User: The site on this C-type lectin domain-containing protein from Actinopteri mixes aromatic and aliphatic side chains with polar groups. How can a minibinder cover the greasy surface while satisfying the hydrogen-bonding partners within it?

Target: MATFLHSMGTRRCLPWWVPYGHFCYYVYNGVQSFSWPDSRHYCQSFKTELASFHSRAEVEFIRNFNHSRHHNLWIGLTRDNNCEFGWAWTDNTPVGFFNWASGEPNAALHPGEVAEENCVEMYLDGRWNDNKCLDKKGFICRHRQCKGFLNIIIVIF

Starting binder: SMKELVTNVVYILAADDNDDLDDDDKKAGKKLLASFVEKAKNDELNEETFKTFFDAASNYLSSSKVSFARFLLEDYLAEQQ

Modelled complex:
């Protein structure tokens, strides 16, 4: 029993979801594009959240799954002046790693640095930009790998 | 593939916890999902059977989850062209 469950643990994500560490990631880059709030709502339909990122290695691994390359991708970082560093992840994980375009959190070469830009997109190269939340993009969801997930797969097939 | 599409769609819809439904309606929704899965196993899913399923699903499942499942289908169909 234990050995069988360990074997199944190597496939602990749904099809289309990419395992990294103890998490599964879904990169939506289909025909449609969505605002940040709609993107978050769709992640929540999987009982997940927009993805948080906590290392360069994590970003580098996941960015390669934006296969369409048509859209930048909404992530779970939002501007919140009441939080440390002025930003917060929607999944409530600690903020400490940033991957802003141009390599710094303050200098932006991008046109999206106006006062009404409270949502964060990931560029094709993995760098981040704050932008208007109603602009339409793809998105990335993330959830922790769980045993119950495999039970649903077994029932279907 | 179609099986991958169905797996994600069923996961979205099977996790539906619409508290507004009584037990009979929840049972009907589960039966609807089971019928959908059977059609997938028998290679009977196409645009017409998906449309029939999604129209019926709006009676028993949350509209936002059904809407997202429709977008996943649209992406799949676009890739088949």
């Amino acid at each position: 029993m234990a050995t069988f469950l360990h074997s199944m643990g190597t496939r602990r994500c749904l099809p289309w979801w990419v395992p990294y560490g103890h998490f599964c990631y879904y990169v939506y880059n289909g025909v449609q594009s969505f605002s940040w709030p709609d993107s978050r709502h769709y992640c929540q339909s999987f009982k997940t959240e927009l993805a948080s990122f906590h290392s360069r290695a994590e970003v580098e691994f996941i960015r390669n799954f934006n296969h369409s390359r048509h859209h930048n991708l909404w992530i779970g970082l939002t501007r919140d002046n009441n939080c440390e560093f002025g930003w917060a992840w929607t999944d409530n994980t600690p903020v400490g790693f940033f991957n802003w375009a141009s390599g710094e959190p303050n200098a932006a070469l991008h046109p999206g640095e106006v006062a009404e830009e409270n949502c964060v997109e990931m560029y094709l190269d993995g760098r981040w930009n704050d932008n208007k939340c109603l602009d339409k993009k793809g998105f990335i969801c993330r959830h922790r790998q769980c045993k119950g997930f495999l039970n649903i797969i077994i029932v279907i097939f | 593939s179609m099986k991958e599409l169905v797996t994600n769609v069923v996961y979205i819809l099977a996790a539906d916890d619409n508290d507004d439904l009584d037990d009979d309606d929840k049972k009907a929704g589960k039966k609807l999902l089971a019928s959908f899965v059977e059609k997938a196993k028998n290679d009977e899913l196409n645009e017409e059977t998906f449309k029939t399923f999604f129209d019926a699903a709006s009676n028993y499942l949350s509209s936002s989850k059904v809407s997202f499942a429709r977008f996943l289908l649209e992406d799949y169909l676009a890739e088949q062209q």

Advisor: The 81-residue binder approaches mainly through helices 1 and 4. Each candidate is compared with the incumbent, the best design so far. All structures and effects on binding here are computed, and none has been tested experimentally.

User: Assess whether the binder edit F71→Y damages binding.

Advisor: It doesn't; predicted binding holds steady. On helix 4, either ring rests against the target's Q32 and F34, and the added hydroxyl finds no new partner. The starting design remains the incumbent.

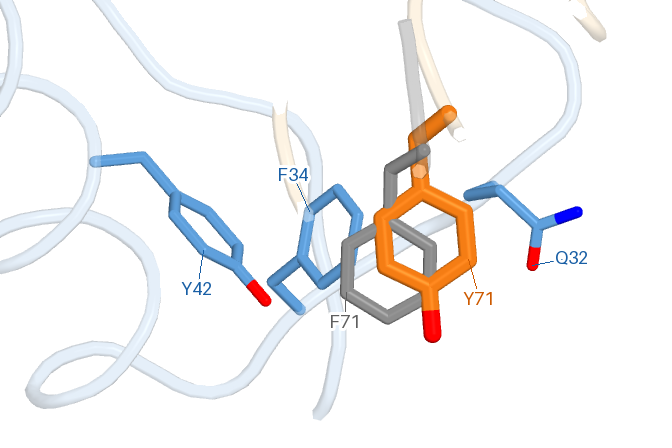
F71→Y, with the old side chain gray, the new one orange, and target Q32, F34 and Y42 blue. The close-ups each come from a single predicted structure, whose polar contacts are dashed; only those that persist from model to model count as bonds in the text.

User: Is F68→Q a gain-of-affinity edit?

Advisor: No, predicted affinity falls sharply. Binder F68, on helix 4, sits among the target's Y42, F46 and F139. The glutamine variant cannot be placed reliably, but a polar amide is plausibly a poor match for that aromatic cluster.

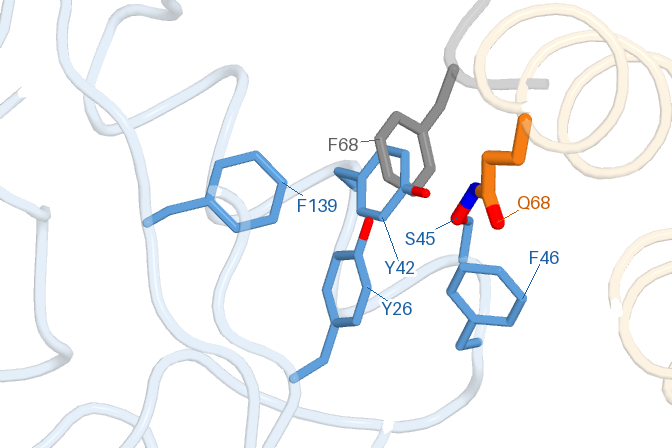
F68→Q beside target Y42, F46 and F139.

User: Does the T7→V candidate bind more tightly than the incumbent?

Advisor: Yes, it is predicted to, and it becomes the incumbent. Threonine on helix 1 touches only target P15; valine also reaches I152, I153, I156 and F157. Swapping a hydroxyl for a methyl keeps the branched shape and probably suits this nonpolar patch better. Binder V6 and K41 also gain contact with target I156 and V155, respectively.

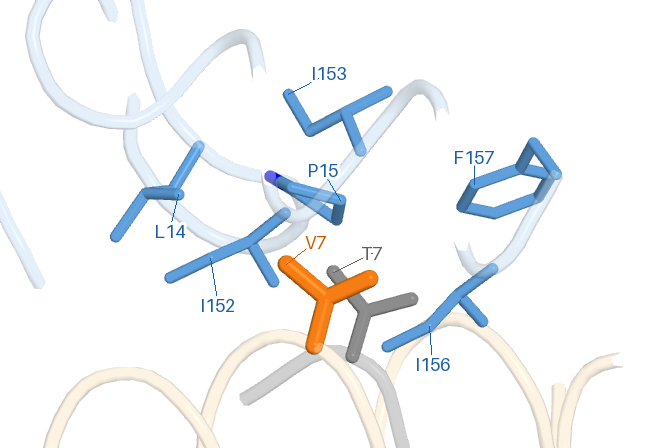
T7→V with target P15, I152, I153, I156 and F157.

User: Assess whether D75→E harms binding.

Advisor: It does; predicted binding suffers badly. Aspartate on helix 4 hydrogen-bonds to target Y28 and the backbone of V31, and lies against G30. Glutamate merely touches Y28, and the binder shifts, with helix 1 trading target I156 and F157 for M1 and F4. The charge is the same, so the extra methylene seems to spoil the geometry.

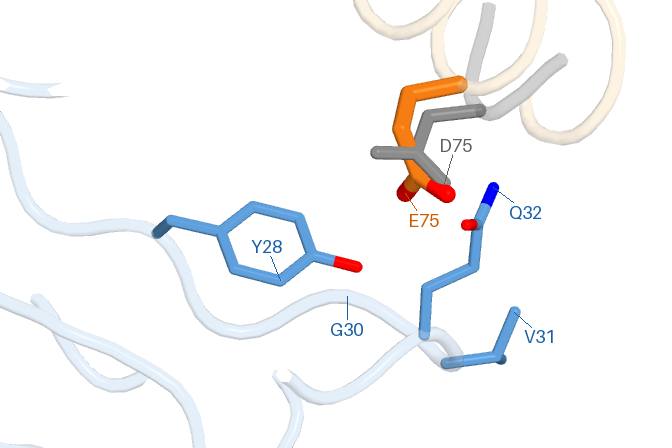
D75→E near target Y28, G30 and V31.

User: Does F68→D raise affinity?

Advisor: No, computed affinity drops steeply. Aspartate hydrogen-bonds to target H41 and touches S45, but gives up the aromatic cluster, while helix 1 loses contacts with target I156 and F157. The new polar bond apparently cannot repay the lost ring packing.

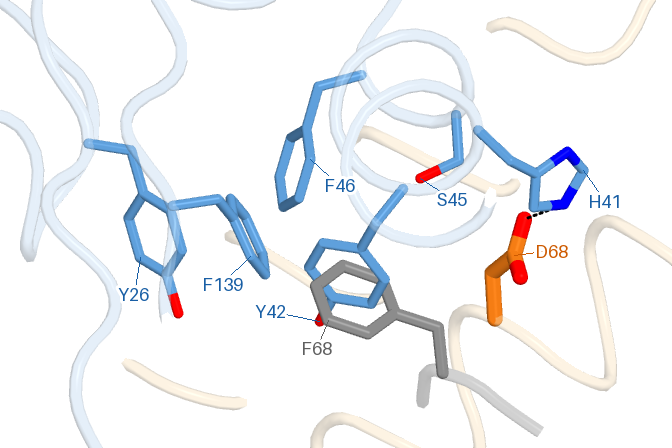
F68→D with target H41, Y42, S45, F46 and F139.

User: Is the E4→D candidate a tighter binder than the incumbent?

Advisor: No, modelled binding is essentially unchanged. Either acid on helix 1 lies against target P15 and W16, which suggests that this difference in length matters little. Binder K41 moves from target V155 to I156, and the edit is not kept.

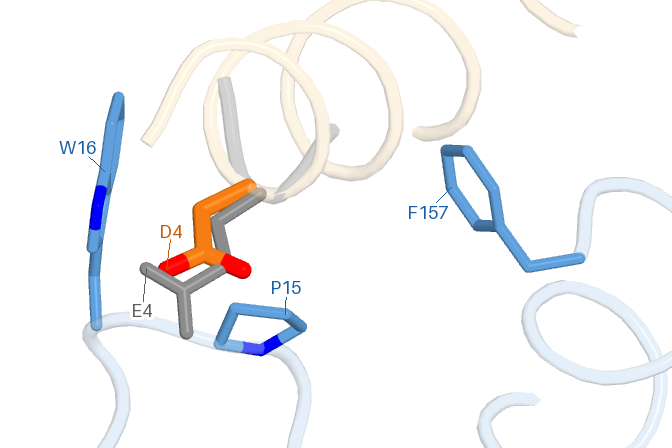
E4→D beside target P15 and W16.

User: Assess whether S67→R weakens binding.

Advisor: It doesn't; binding is predicted to be stable. Serine on helix 4 has no lasting contact with the target, and arginine only grazes its Y42. The longer side chain seems to add little, so serine stays.

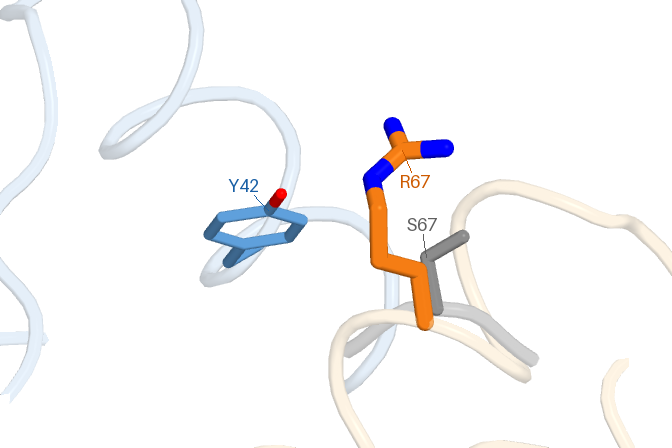
S67→R with target Y42.

User: Is F71→I a gain-of-affinity edit?

Advisor: No, expected affinity is about the same, and the incumbent stands. Isoleucine meets target Q32 and F34 just as phenylalanine and tyrosine do, so an aromatic ring appears optional here.

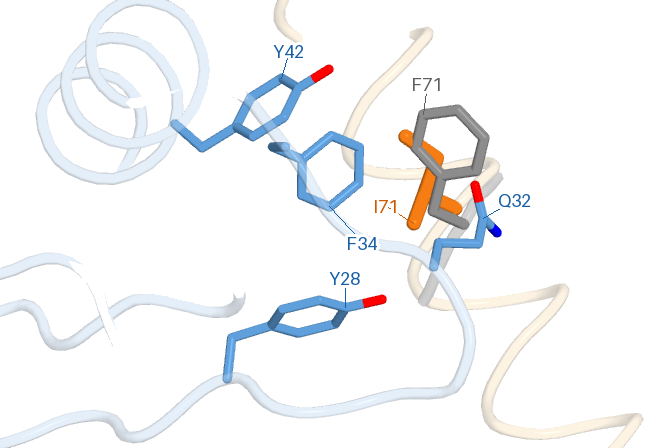
F71→I near target Q32 and F34.

User: Does V6→I make the binder hold the target more tightly?

Advisor: No; predicted binding is weaker. Both side chains touch target I156 from helix 1, although binder K41 loses its contact with target V155. These small differences do not clearly explain the decline.

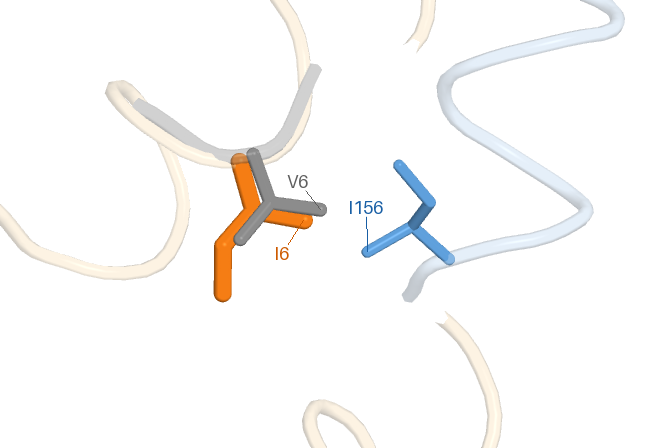
V6→I beside target I156.

User: Assess whether D75→W damages binding.

Advisor: It does; modelled binding suffers severely. No dependable pose emerges, so the new contacts are unknown. A bulky indole presumably cannot reproduce the small carboxylate's hydrogen bonds to target Y28 and V31.

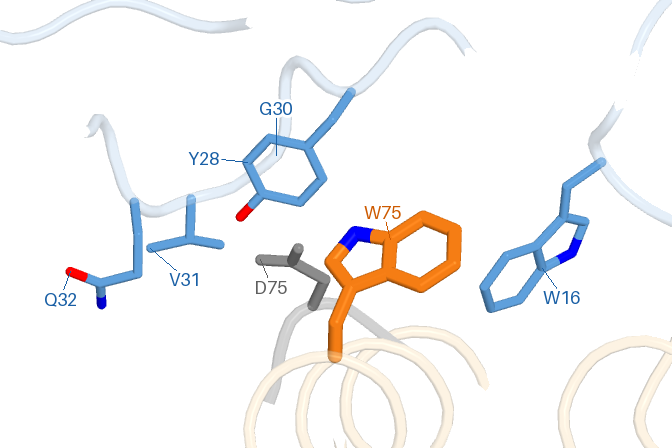
D75→W laid onto the earlier design's pose, with target W16, Y28, G30 and V31.

User: Does D75→P increase affinity?

Advisor: No, it greatly reduces predicted affinity, and the placement is again uncertain. Proline lacks the carboxylate that engages target Y28 and V31, and it may also distort helix 4. With glutamate and tryptophan faring similarly, the common loss is probably aspartate's precise fit.

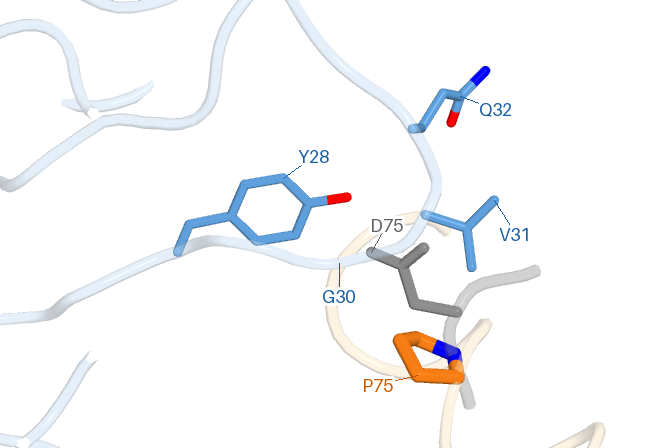
D75→P near target Y28, G30 and V31.

User: Does the V7→L candidate bind more tightly than the incumbent?

Advisor: No; computed binding is weaker. Leucine keeps target P15 but exchanges I152, I153, I156 and F157 for F4 and M8. Other contacts rearrange too, with binder A14 and V37 meeting target I156 and F157, respectively. Since valine beats both threonine and leucine, the position seems to favor a side chain that is compact as well as nonpolar.

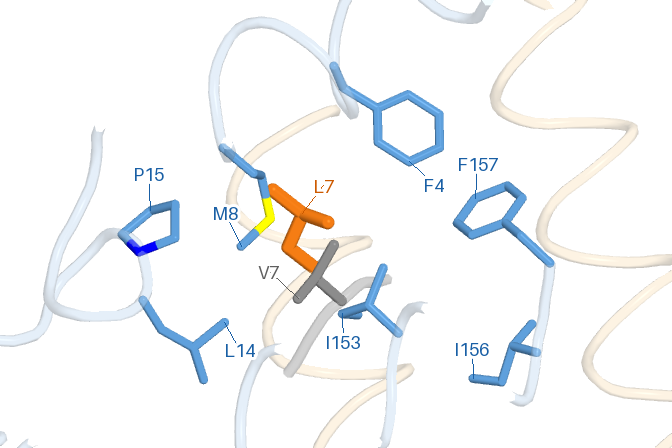
V7→L with target F4, M8, P15, I153, I156 and F157.

User: Assess whether F68→L impairs binding.

Advisor: It does; the predicted loss is large. Leucine still touches target Y42 and F46 but no longer reaches F139. Taken with glutamine and aspartate, this suggests that the cluster needs the reach and flat face of a ring, beyond simple hydrophobicity.

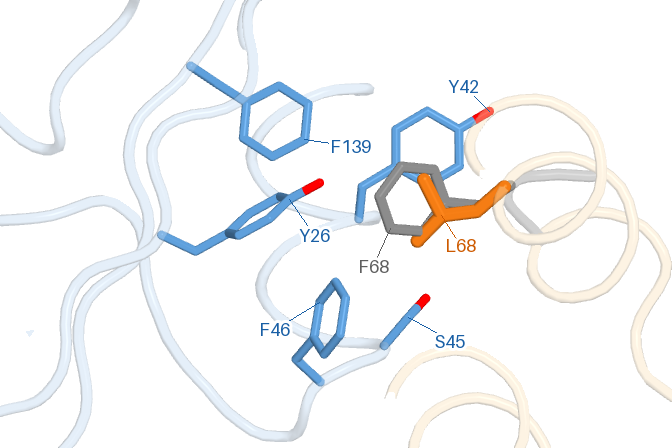
F68→L beside target Y42, F46 and F139.

User: Is K65→N a gain-of-affinity edit?

Advisor: Yes, predicted affinity improves, and the edit joins T7→V in the incumbent. Lysine on helix 4 rests against target S45, with its positive charge close to target K47. Asparagine keeps the S45 contact and adds a hydrogen bond to it. That bond and the relief of repulsion may both help. Elsewhere, binder K3 and E4 gain target F4 and binder I12 gains S45, while binder V6 and K41 let go of target I156 and V155.

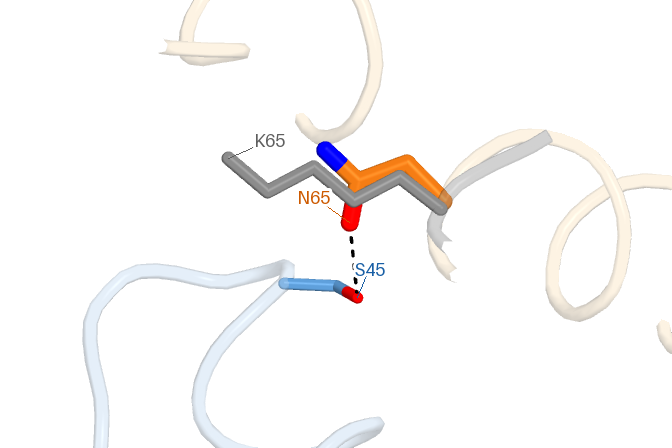
K65→N with target S45.

User: Is the K39→I candidate a tighter binder than the incumbent?

Advisor: No; binding is expected to be weaker. Neither residue at this helix 2 position makes lasting contact with the target, yet binder K3 and E4 lose target F4, and binder I12 loses S45. The effect may be indirect; local contacts do not explain it.

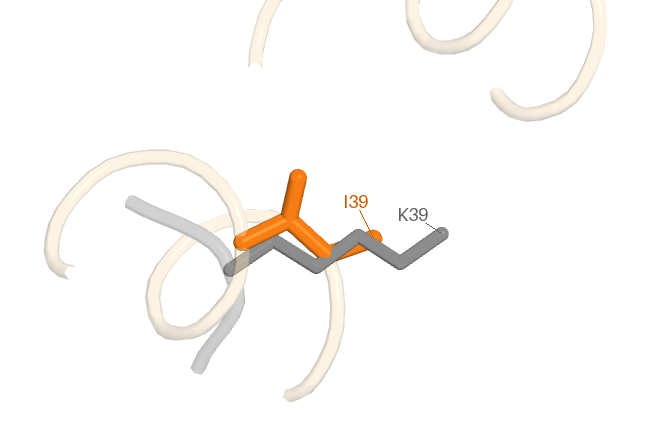
K39→I, with no target residue close enough to be drawn.

User: Assess whether A15→V damages binding.

Advisor: It doesn't; predicted binding improves, and this candidate becomes the incumbent. Alanine on helix 1 touches target K47 and hydrogen-bonds to it through its own backbone. Valine keeps the contact without that bond, and binder I12 loses target S45. The larger side chain may cover the lysine's hydrocarbon stem better, but the contacts alone do not account for the gain.

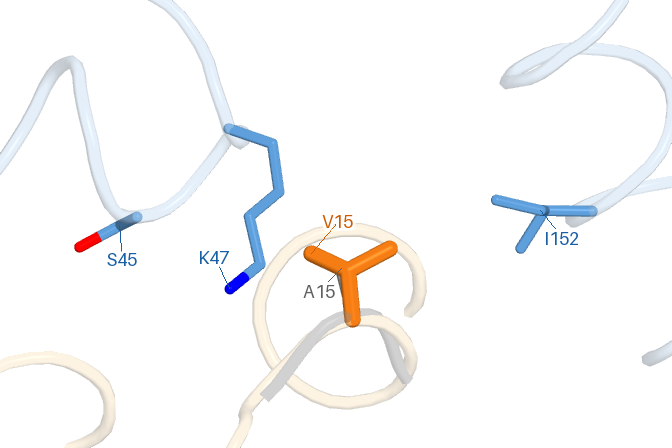
A15→V near target S45, K47 and I152.

User: Which design is best overall?

Advisor: The one carrying T7→V/K65→N/A15→V. It is predicted to bind far better than the starting design, and its interface is modelled with confidence.

Final binder: SMKELVVNVVYILAVDDNDDLDDDDKKAGKKLLASFVEKAKNDELNEETFKTFFDAASNYLSSSNVSFARFLLEDYLAEQQ

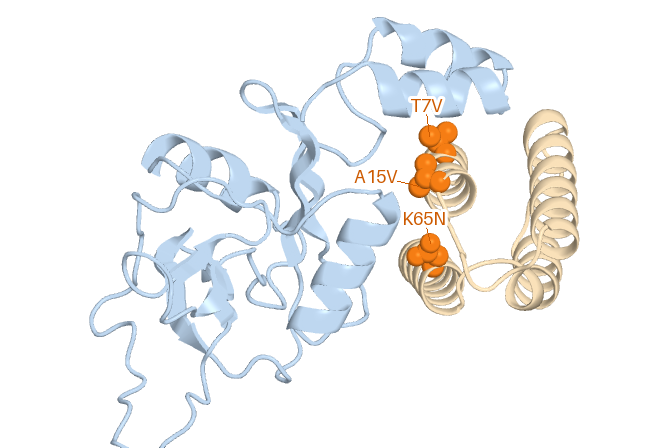
The whole final complex, with the target pale blue, the binder pale orange, and the side chains of T7→V/K65→N/A15→V as orange spheres.

User: What does this target want from a binder?

Advisor: On helix 4, the predictions favor phenylalanine at 68, nestled in the final complex among target Y28, Y42, F46 and F139, and aspartate at 75, hydrogen-bonded to target Y28 and the V31 backbone. At 65, they prefer neutral asparagine, which bonds to target S45, over lysine.

On helix 1, they favor compact, nonpolar valine at 7, where it finally meets target F4, M8, P15 and I153, and at 15, beside target K47. Binder N8 hydrogen-bonds to target W17 and the P15 backbone, and binder Y11 lies among target L14, F46, F149, I152 and I153, though no edit tests either position. Binder positions 4, 67 and 71 tolerate the replacements tried without benefiting.

The predictions argue against removing the ring at 68, replacing the short acid at 75 even with glutamate, enlarging the valines at 6 and 7, or keeping a positive charge at 65. They also disfavor isoleucine at 39, so a position without target contacts is not necessarily free to change.